Antibody variants against a BON domain-containing protein

The target was a BON domain-containing protein from Actinomycetes: MTHQPAPTGRDRAWYEIRLQGQLGTHWATRFDGMTLTALEDGTTVLHGPVADQAALHGLLRQLGDIGITLLSVHQHDPATSTTPATEQGD

The starting antibody Fv, numbered sequentially along each chain, was: VH: QVQLQESGPGLVKPSQTLSLTCSFSGFSLDDYGSSVGWIRQPSGKGLEWLAHIYGGGGNQYNPSLKSRLTISKDTSKNQVSLKITSVTAADTAVYFCARDHSYSHVFESWGQGTLVTVSS VL: DIQMTQSTSSLSASVGDRVTITCRASQSISDQLNWYQQKPGKAVKLLIYWAEKLESGVPSRFSGSGSGTDYTLTISSLQQEDFATYFCQQHKGYSVTFGQGTKLEIK

Here is the predicted structure of the unmutated complex.
Amino acid sequence: MTHQPAPTGRDRAWYEIRLQGQLGTHWATRFDGMTLTALEDGTTVLHGPVADQAALHGLLRQLGDIGITLLSVHQHDPATSTTPATEQGD
Amino acid sequence: QVQLQESGPGLVKPSQTLSLTCSFSGFSLDDYGSSVGWIRQPSGKGLEWLAHIYGGGGNQYNPSLKSRLTISKDTSKNQVSLKITSVTAADTAVYFCARDHSYSHVFESWGQGTLVTVSS
Amino acid sequence: DIQMTQSTSSLSASVGDRVTITCRASQSISDQLNWYQQKPGKAVKLLIYWAEKLESGVPSRFSGSGSGTDYTLTISSLQQEDFATYFCQQHKGYSVTFGQGTKLEIK
């Protein structure tokens, strides 16, 4: 295959991954398509589309290799958010 | 359907604190990943991101301005407020609030903006 | 921090023209780029997100493309309502920065 059309964002599931601690800016480049948000409570949120389950497991393996504590993985429902996370954050 | 509206003092004297309020409808900050941010635009210049506040907790600030900024929310009133301390003429700008959700920094809905002038 | 450069500050065009506006990042931003439209006295409007995805309600004559450091917004057939200032904005990692804007004017 010499050319593939880009997948649409509507076909991908979107994930929020919450970490304990902050990643250095070097690590931001290793997570293609991810936006990193460093919050005042010391946590980091990664958010972005993930192509499939294999890509998700690859991403989680990369985070594990860094050694940062994973707090949660949440699949985002962009149409409606009728099933909020079971834990309430402040 | 989503609407945001900024309100502010119009005119502020140097060294004072600028206070802004964003009132919104059509969504709740309690919605998963929901956030409101502030962006400003000095006359004839580009846009500068200031801060975000997330309904589920946490704030994020532009690091170059962090020492002067405080963002807060009143979820029951659908309002987000921003304070900027020790203002100077460099803080003269149109101030926008905007909705983002899911921690994306994609500003999908904006208010019309409110002009704040810092002048003695 | 990641600087966004829109090398053309203003651009003149006629209704019906194909218009291309460019944006360059100081480092690779992995398609984490949005395009906005701004008209005086109006709320800013999101057009394109994640480099190429069309926001709901935005006409299909708008499209985004690019990769790495170089991104473009294309208007395939310019309409009267498209005369405005256009901004790019990146959100890679922790960073949120905007380009200076490109004003699209009637020729």
């Amino acid at each position: 295959m010499t050319h593939q059309p880009a997948p649409t964002g509507r076909d991908r599931a979107w994930y929020e991954i919450r970490l304990q601690g902050q990643l250095g800016t070097h690590w931001a480049t290793r997570f293609d398509g991810m936006t990193l948000t460093a919050l005042e409570d010391g946590t980091t949120v990664l958010h972005g589309p993930v192509a499939d389950q294999a890509a998700l497991h690859g991403l989680l393996r990369q985070l594990g290799d860094i050694g940062i504590t994973l707090l949660s993985v949440h699949q985002h429902d962009p149409a409606t958010s009728t099933t909020p996370a079971t834990e309430q954050g402040d | 359907q989503v609407q945001l509206q900024e309100s502010g003092p119009g005119l502020v004297k140097p060294s004072q604190t600028l206070s802004l309020t964003c009132s919104f409808s059509g969504f709740s900050l309690d919605d998963y990943g929901s956030s409101v941010g502030w962006i400003r635009q000095p006359s004839g210049k580009g846009l500068e991101w200031l801060a975000h506040i997330y309904g589920g907790g946490g704030n994020q600030y532009n690091p170059s301005l962090k020492s002067r900024l405080t963002i807060s929310k009143d979820t029951s009133k659908n309002q987000v407020s921003l304070k900027i301390t020790s203002v100077t003429a460099a803080d003269t700008a149109v101030y926008f609030c905007a909705r983002d959700h899911s921690y994306s920094h994609v500003f999908e809905s904006w208010g019309q903006g409110t002009l704040v002038t810092v002048s003695s | 921090d990641i600087q966004m450069t829109q090398s053309t500050s203003s651009l003149s065009a006629s209704v019906g023209d194909r218009v291309t506006i460019t944006c360059r990042a100081s480092q690779s931003i992995s398609d984490q780029l949005n395009w906005y439209q701004q008209k005086p006295g109006k709320a800013v409007k999101l057009l394109i997100y994640w480099a190429e995805k069309l926001e709901s309600g935005v006409p299909s004559r708008f499209s985004g493309s690019g990769s790495g450091t170089d991104y473009t917004l294309t208007i395939s057939s310019l309409q009267q309502e498209d005369f405005a200032t256009y901004f790019c904005q990146q959100h890679k990692g922790y960073s949120v920065t905007f380009g200076q804007g490109t004003k699209l004017e009637i020729k």

All structures and outcomes here were computed, and none was measured.

Round 1 tried heavy G58I + light Q32W. Heavy Gly58 had grazed target Leu39, while light Gln32 lay against target Gly33 and hydrogen-bonded to Thr35 and the Met34 backbone. Predicted binding was greatly reduced, and the starting design remained the incumbent. The variant could not be placed reliably. Tryptophan may have been too bulky for the glutamine's polar niche, though filling in the glycine could also have hurt.

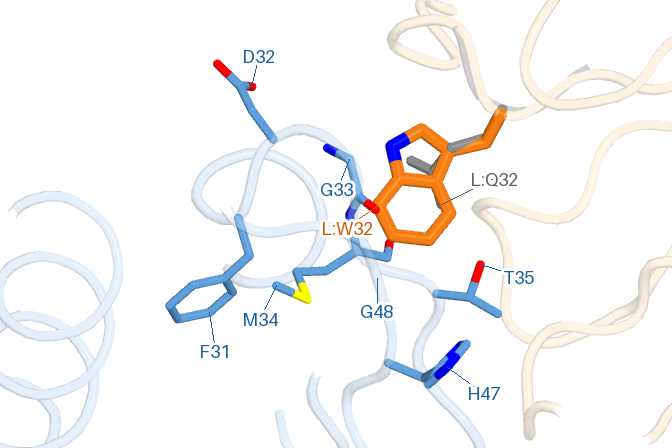
Light Q32W laid onto the starting pose near target Gly33, Met34 and Thr35, with the old side chain gray, the new one orange and the target blue. Here and below, any dashes link polar atoms that lie close in one sampled model; the text goes by what most predictions agree on, which may be fewer bonds.

Round 2 made heavy S102G + Y103P. The serine's backbone had bonded to target His47, and the tyrosine rested on target Glu16, Val45 and His47 while bonding to Arg18. The calculation strongly disfavored the pair. No dependable pose emerged, plausibly because the aromatic ring was gone and adjacent glycine and proline reshaped CDR-H3.

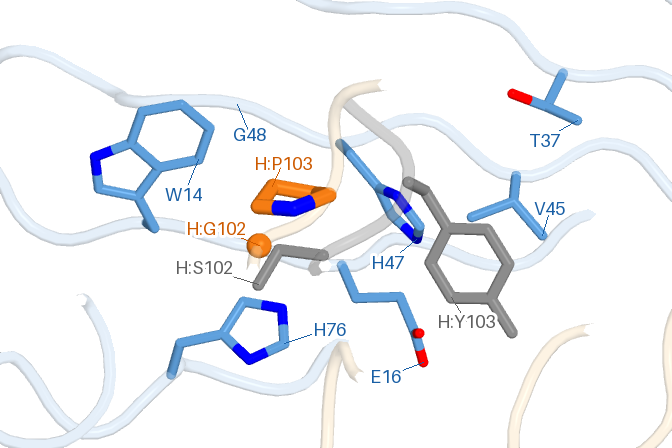
Heavy S102G + Y103P beside target Glu16, Val45 and His47.

Round 3 combined heavy G33R + light Y94L. The glycine had made no lasting contact, whereas the tyrosine bonded to the target's Leu23 backbone and touched Leu23, Leu36, Thr37, Ala38 and Thr44. Predicted binding was greatly improved, and this became the incumbent. The leucine touched only target Leu36, and the arginine brushed Asp77, Ala85 and Glu87. The pose shifted, adding hydrogen bonds to target Arg18, Glu40 and Thr37 and losing one to Glu16. That resettling, or a positive charge near acidic residues, may explain the gain.

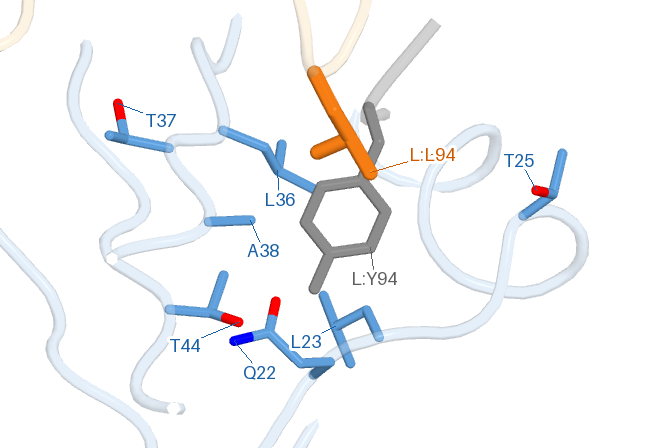
Light Y94L among target Leu23, Leu36, Thr37 and Ala38.

Round 4 tested heavy H101F + S102E. The histidine had leaned on target Ala79, and the serine now skimmed His47 and His76. Predicted binding was essentially unchanged, so the incumbent stayed. In a shifted pose, the glutamate bonded to both target histidines, but looser contact with Ala79 and lost contact with Ser81 perhaps offset this.

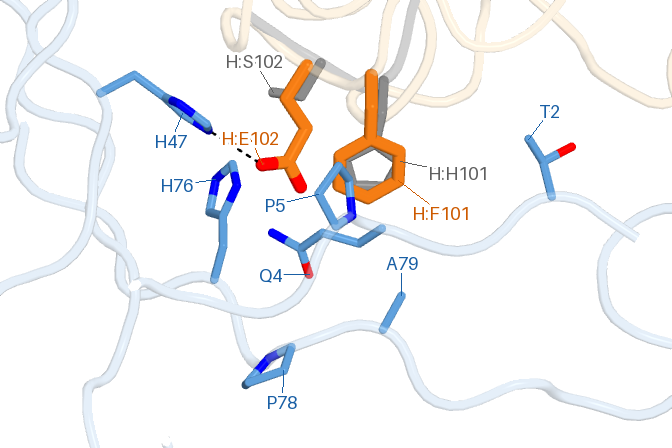
Heavy H101F + S102E near target His47, His76 and Ala79.

Round 5 introduced heavy G57V + light K92R. The glycine had lightly touched target Arg18 and Leu39, and the lysine formed a salt bridge with Asp32. The edits were predicted to impair binding. The arginine kept the bridge and the valine met target Arg18, but the pose moved and Arg18 lost its bonds to heavy Gly56 and Tyr103, probably a poor trade for nonpolar contact.

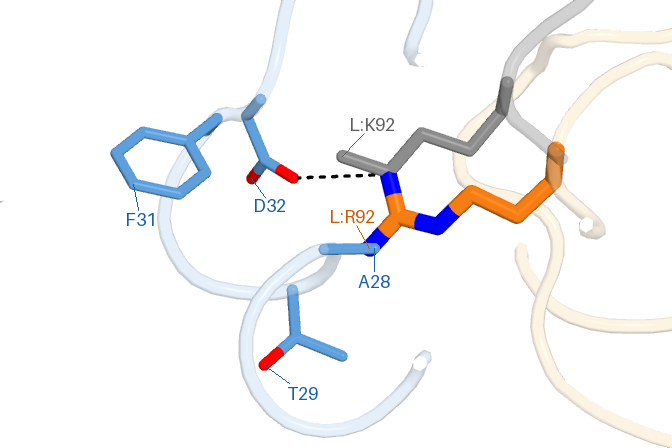
Light K92R beside target Thr29 and Asp32.

Round 6 shortened two side chains with heavy E108D + light Q32N. The glutamate had rested against target Ser81, and the glutamine bonded to Thr35 and the Met34 backbone. This was expected to be a weaker binder. The asparagine kept only the Thr35 bond, the aspartate just grazed target Thr82, and light Leu94 came off target Leu36. With the chemistry conserved, lost reach was the likely cause.

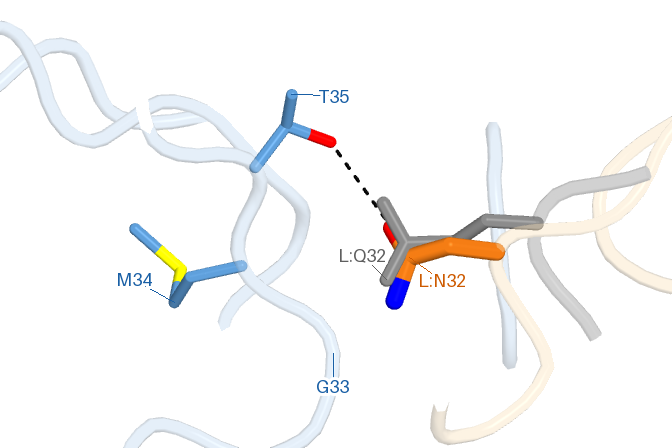
Light Q32N against target Gly33, Met34 and Thr35.

Round 7 paired heavy H105K + light L94Y. The histidine had contacted target Thr35 and Thr37, bonding to the latter, and the leucine sat on Leu36. The pair was predicted to boost binding and became the incumbent. The lysine kept those contacts and added a bond to the target's Leu36 backbone, while the restored tyrosine regained the Leu23 backbone and covered Leu36 through Ala38. Either backbone bond could have helped.

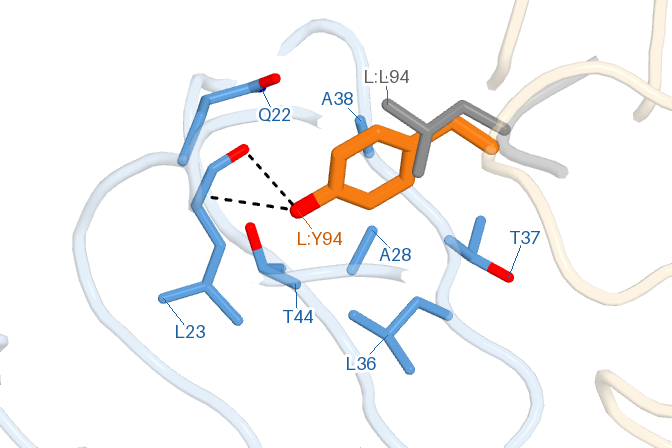
Light L94Y near target Leu23, Leu36, Thr37 and Ala38.

Round 8 made heavy S102A + light H91N. The serine had lain against target His47, and the light-chain histidine bonded to target Thr35. The calculation favored this variant, which took over as incumbent. The alanine still met His47, suggesting that the hydroxyl was dispensable, and the asparagine reached Thr35 through a backbone bond. Elsewhere, heavy Tyr32 bonded to target Asp77, light Gln32 bonded to the target's Gly33 backbone, and light Gln27 touched target Thr29. These gains apparently outweighed a lost bond to target Glu40 and the lost Asp32 salt bridge.

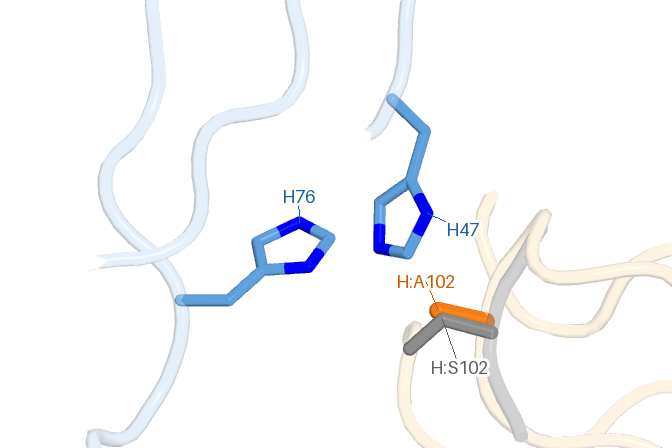
Heavy S102A beside target His47 and His76.

Round 9 tried heavy Y103A + light S30K. The tyrosine had covered target Thr37, Val45 and His47 and bonded to Arg18, while the serine bonded to Asp32. Predicted binding fell sharply, leaving no trustworthy pose. Lysine might have suited the acidic Asp32, so stripping the ring from the target's strands seemed the likelier cause, although the edits were not separated.

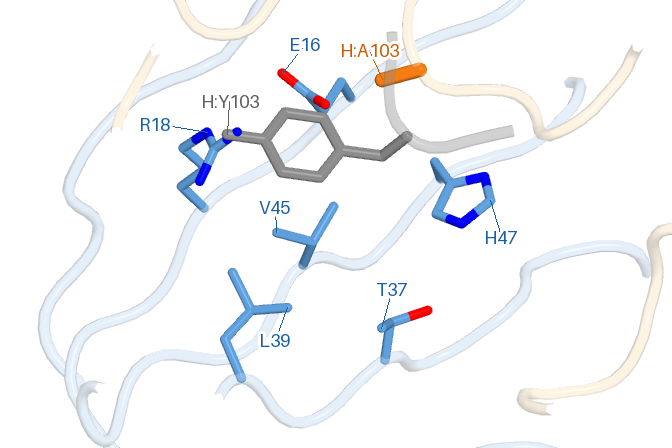
Heavy Y103A over target Arg18, Thr37, Val45 and His47.

Round 10 brought light W50S + G93E. The tryptophan had nestled against target Trp14, Gly33 and Pro49, and the glycine brushed Leu36. This was expected to be a much weaker binder. Neither new residue held a contact, and the pose slid, pulling heavy Ala102 off target His47 and heavy Lys105 off target Thr35 and Leu36. Serine presumably could not replace the broad nonpolar surface, and glutamate may have fitted poorly.

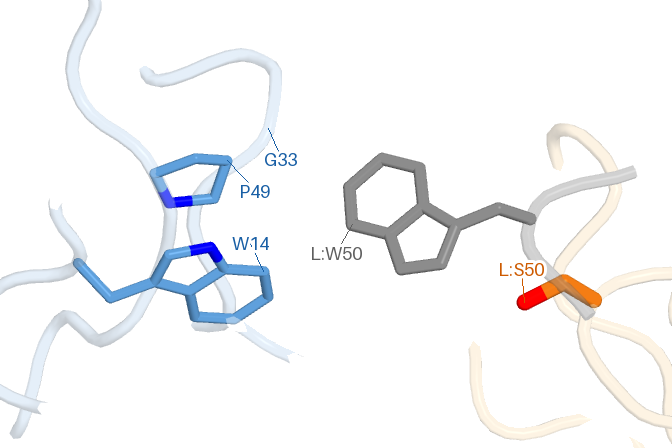
Light W50S beside target Trp14, Gly33 and Pro49.

Round 11 tested heavy G56A + N59D. The old residues had made backbone bonds to target Arg18 and Glu40, respectively. The edits were predicted to diminish binding. Both bonds survived and only light Gln27's contact with target Thr29 disappeared, so the contacts explained little. Repulsion between the new aspartate and Glu40 was one possibility.

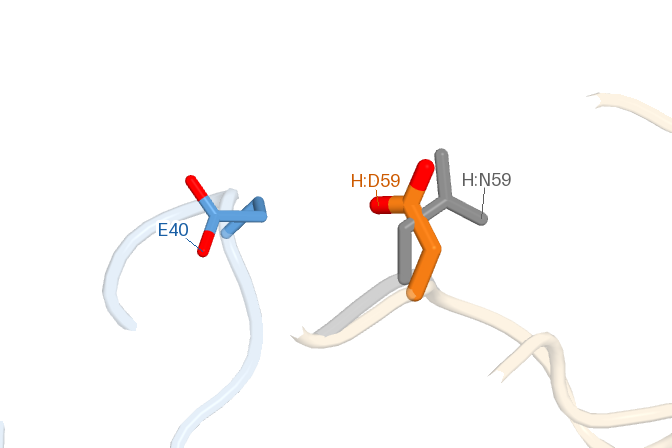
Heavy N59D next to target Glu40.

Round 12 made light G93L + Y94F. The glycine had skimmed target Leu36, and the tyrosine bonded to the Leu23 backbone while covering Leu36, Thr37, Ala38 and Thr44. Predicted binding was about the same, and the incumbent was kept. Both new side chains touched target Ala28, and the phenylalanine retained Leu36 and Ala38 and paired its backbone with that of Leu36. This may have compensated for the missing hydroxyl.

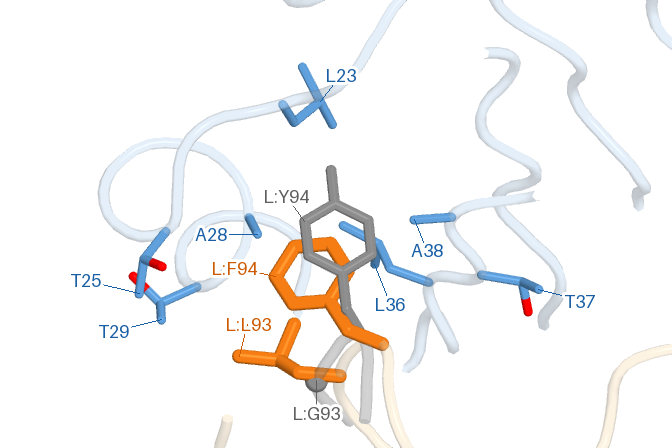
Light G93L + Y94F among target Leu23, Ala28, Leu36 and Ala38.

Round 13 combined heavy Y32R + light Q32N. The tyrosine had rested on target His76 and bonded to Asp77, while the glutamine bonded to Thr35 and the Gly33 and Met34 backbones. The calculation disfavored the variant. The arginine formed a salt bridge with target Glu16 but sat close to the like-charged Arg18, and the asparagine only grazed the glutamine's partners. Repulsion and lost hydrogen bonds probably both counted.

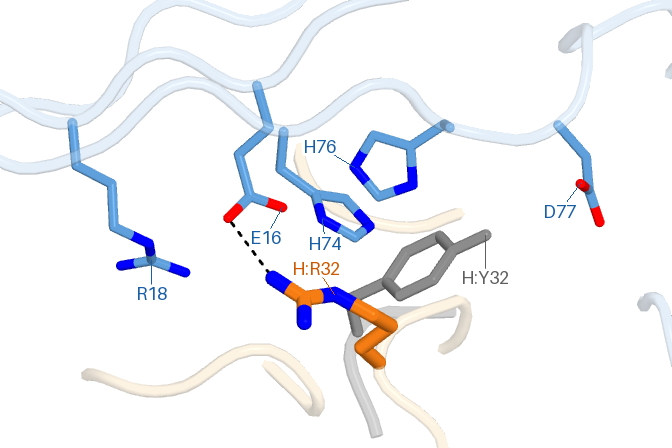
Heavy Y32R near target Glu16, Arg18, His76 and Asp77.

Round 14 introduced heavy Q60H + Y103N. The glutamine had only skirted target Thr37, Ala38 and Glu40, whereas the tyrosine engaged Arg18, Thr37, Val45 and His47. The pair was predicted to impair binding severely, and no reliable placement was found. As in rounds 2 and 9, losing the ring was the natural suspect, since a small amide could hardly span the same surface.

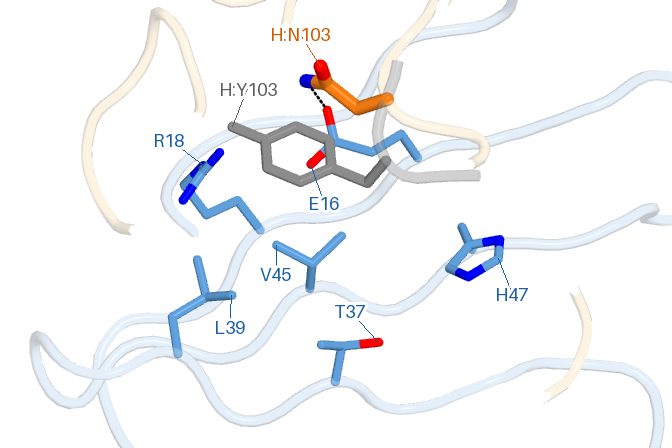
Heavy Y103N facing target Arg18, Thr37, Val45 and His47.

Round 15 tried heavy E108G + light Q32N. The glutamate had brushed target Ser81 and Thr82, and the glutamine bonded along Gly33 through Thr35. Predicted binding was reduced. The glycine stayed near Thr82, the asparagine made none of the glutamine's bonds, and heavy Tyr32 lost its bonds to target Asp77. Light Q32N had now fared poorly with three different partners, which pointed to its shorter reach.

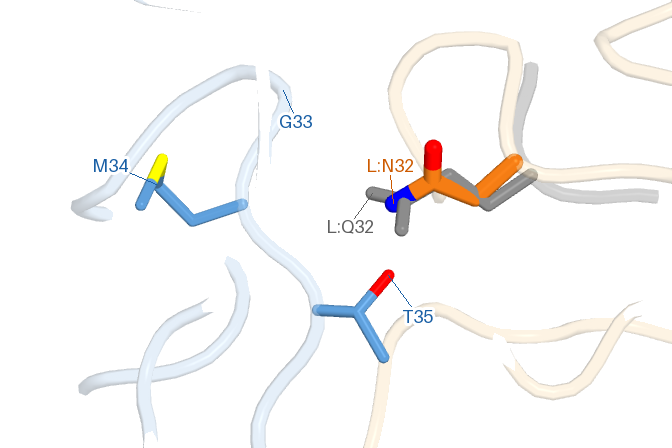
Light Q32N alongside target Gly33, Met34 and Thr35.

Round 16 paired heavy K105L + light K92E. The heavy-chain lysine had touched target Thr35 and bonded to Thr37 and the Leu36 backbone. The light-chain lysine had touched target Thr29 and bonded to the backbones of Phe31, Met34 and Leu36. The edits were predicted to diminish binding greatly. The leucine scarcely reached Thr37, and the glutamate met only target Ala28. Neither side chain could donate a hydrogen bond to a backbone carbonyl, and the glutamate may also have been repelled by target Asp32.

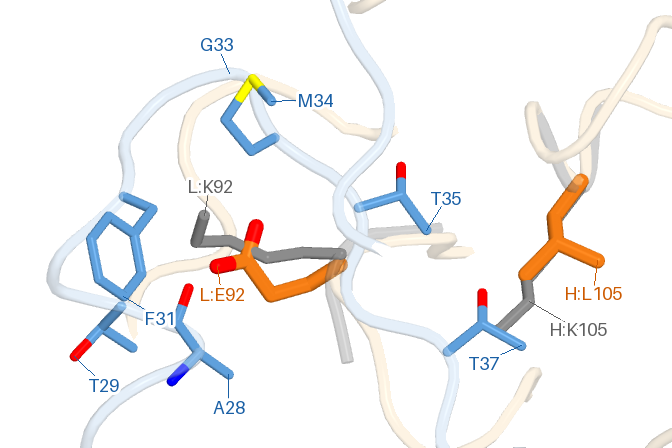
Heavy K105L + light K92E near target Thr29, Phe31, Met34, Thr35 and Thr37.

Round 17 made heavy G56R + light S30Y. The glycine's backbone had bonded to target Arg18, and the serine to Asp32. This was expected to be a weaker binder. The new arginine found no stable partner, perhaps being repelled by Arg18, and the tyrosine lay on Asp32 without bonding. The missing hydrogen bonds plausibly explained the decline.

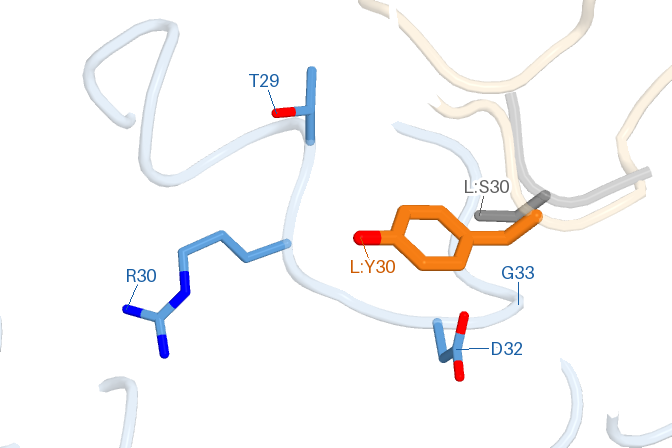
Light S30Y beside target Thr29, Arg30 and Asp32.

The best design overall was the incumbent from round 8, predicted to bind far better than the start. It carried heavy G33R + S102A + H105K and light H91N: VH: QVQLQESGPGLVKPSQTLSLTCSFSGFSLDDYRSSVGWIRQPSGKGLEWLAHIYGGGGNQYNPSLKSRLTISKDTSKNQVSLKITSVTAADTAVYFCARDHAYSKVFESWGQGTLVTVSS VL: DIQMTQSTSSLSASVGDRVTITCRASQSISDQLNWYQQKPGKAVKLLIYWAEKLESGVPSRFSGSGSGTDYTLTISSLQQEDFATYFCQQNKGYSVTFGQGTKLEIK

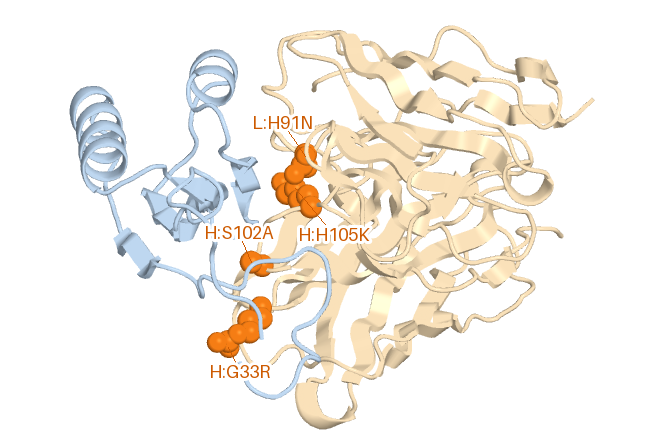
The final complex, with the target pale blue, the binder pale orange and side chains that differ from the start as orange spheres.

The predictions favored a binder that lined the target's Phe31 to Thr37 stretch with hydrogen bonds, using long donors at light Gln32, light Lys92 and heavy Lys105 and a small hydroxyl at light Ser30. Around these they favored aromatics: heavy Tyr103 over target Val45 and His47, light Trp50 against target Trp14 and Pro49, and heavy Tyr32 by target His76. Light position 94 was more tolerant, although tyrosine there reached the target's Leu23 backbone. Alanine sufficed at heavy 102, and in the final model heavy Arg33 and Lys66 formed salt bridges with target Asp77 and Glu40, respectively.

Because edits came in pairs, each residue's share remained an inference. On that basis, the predictions argued against removing the rings at heavy 103 or light 50, shortening or enlarging light Gln32, and adding side chains to the glycines at heavy 56 to 58. They also disfavored new positive charge beside target Arg18, and negative charge near target Asp32 or Glu40.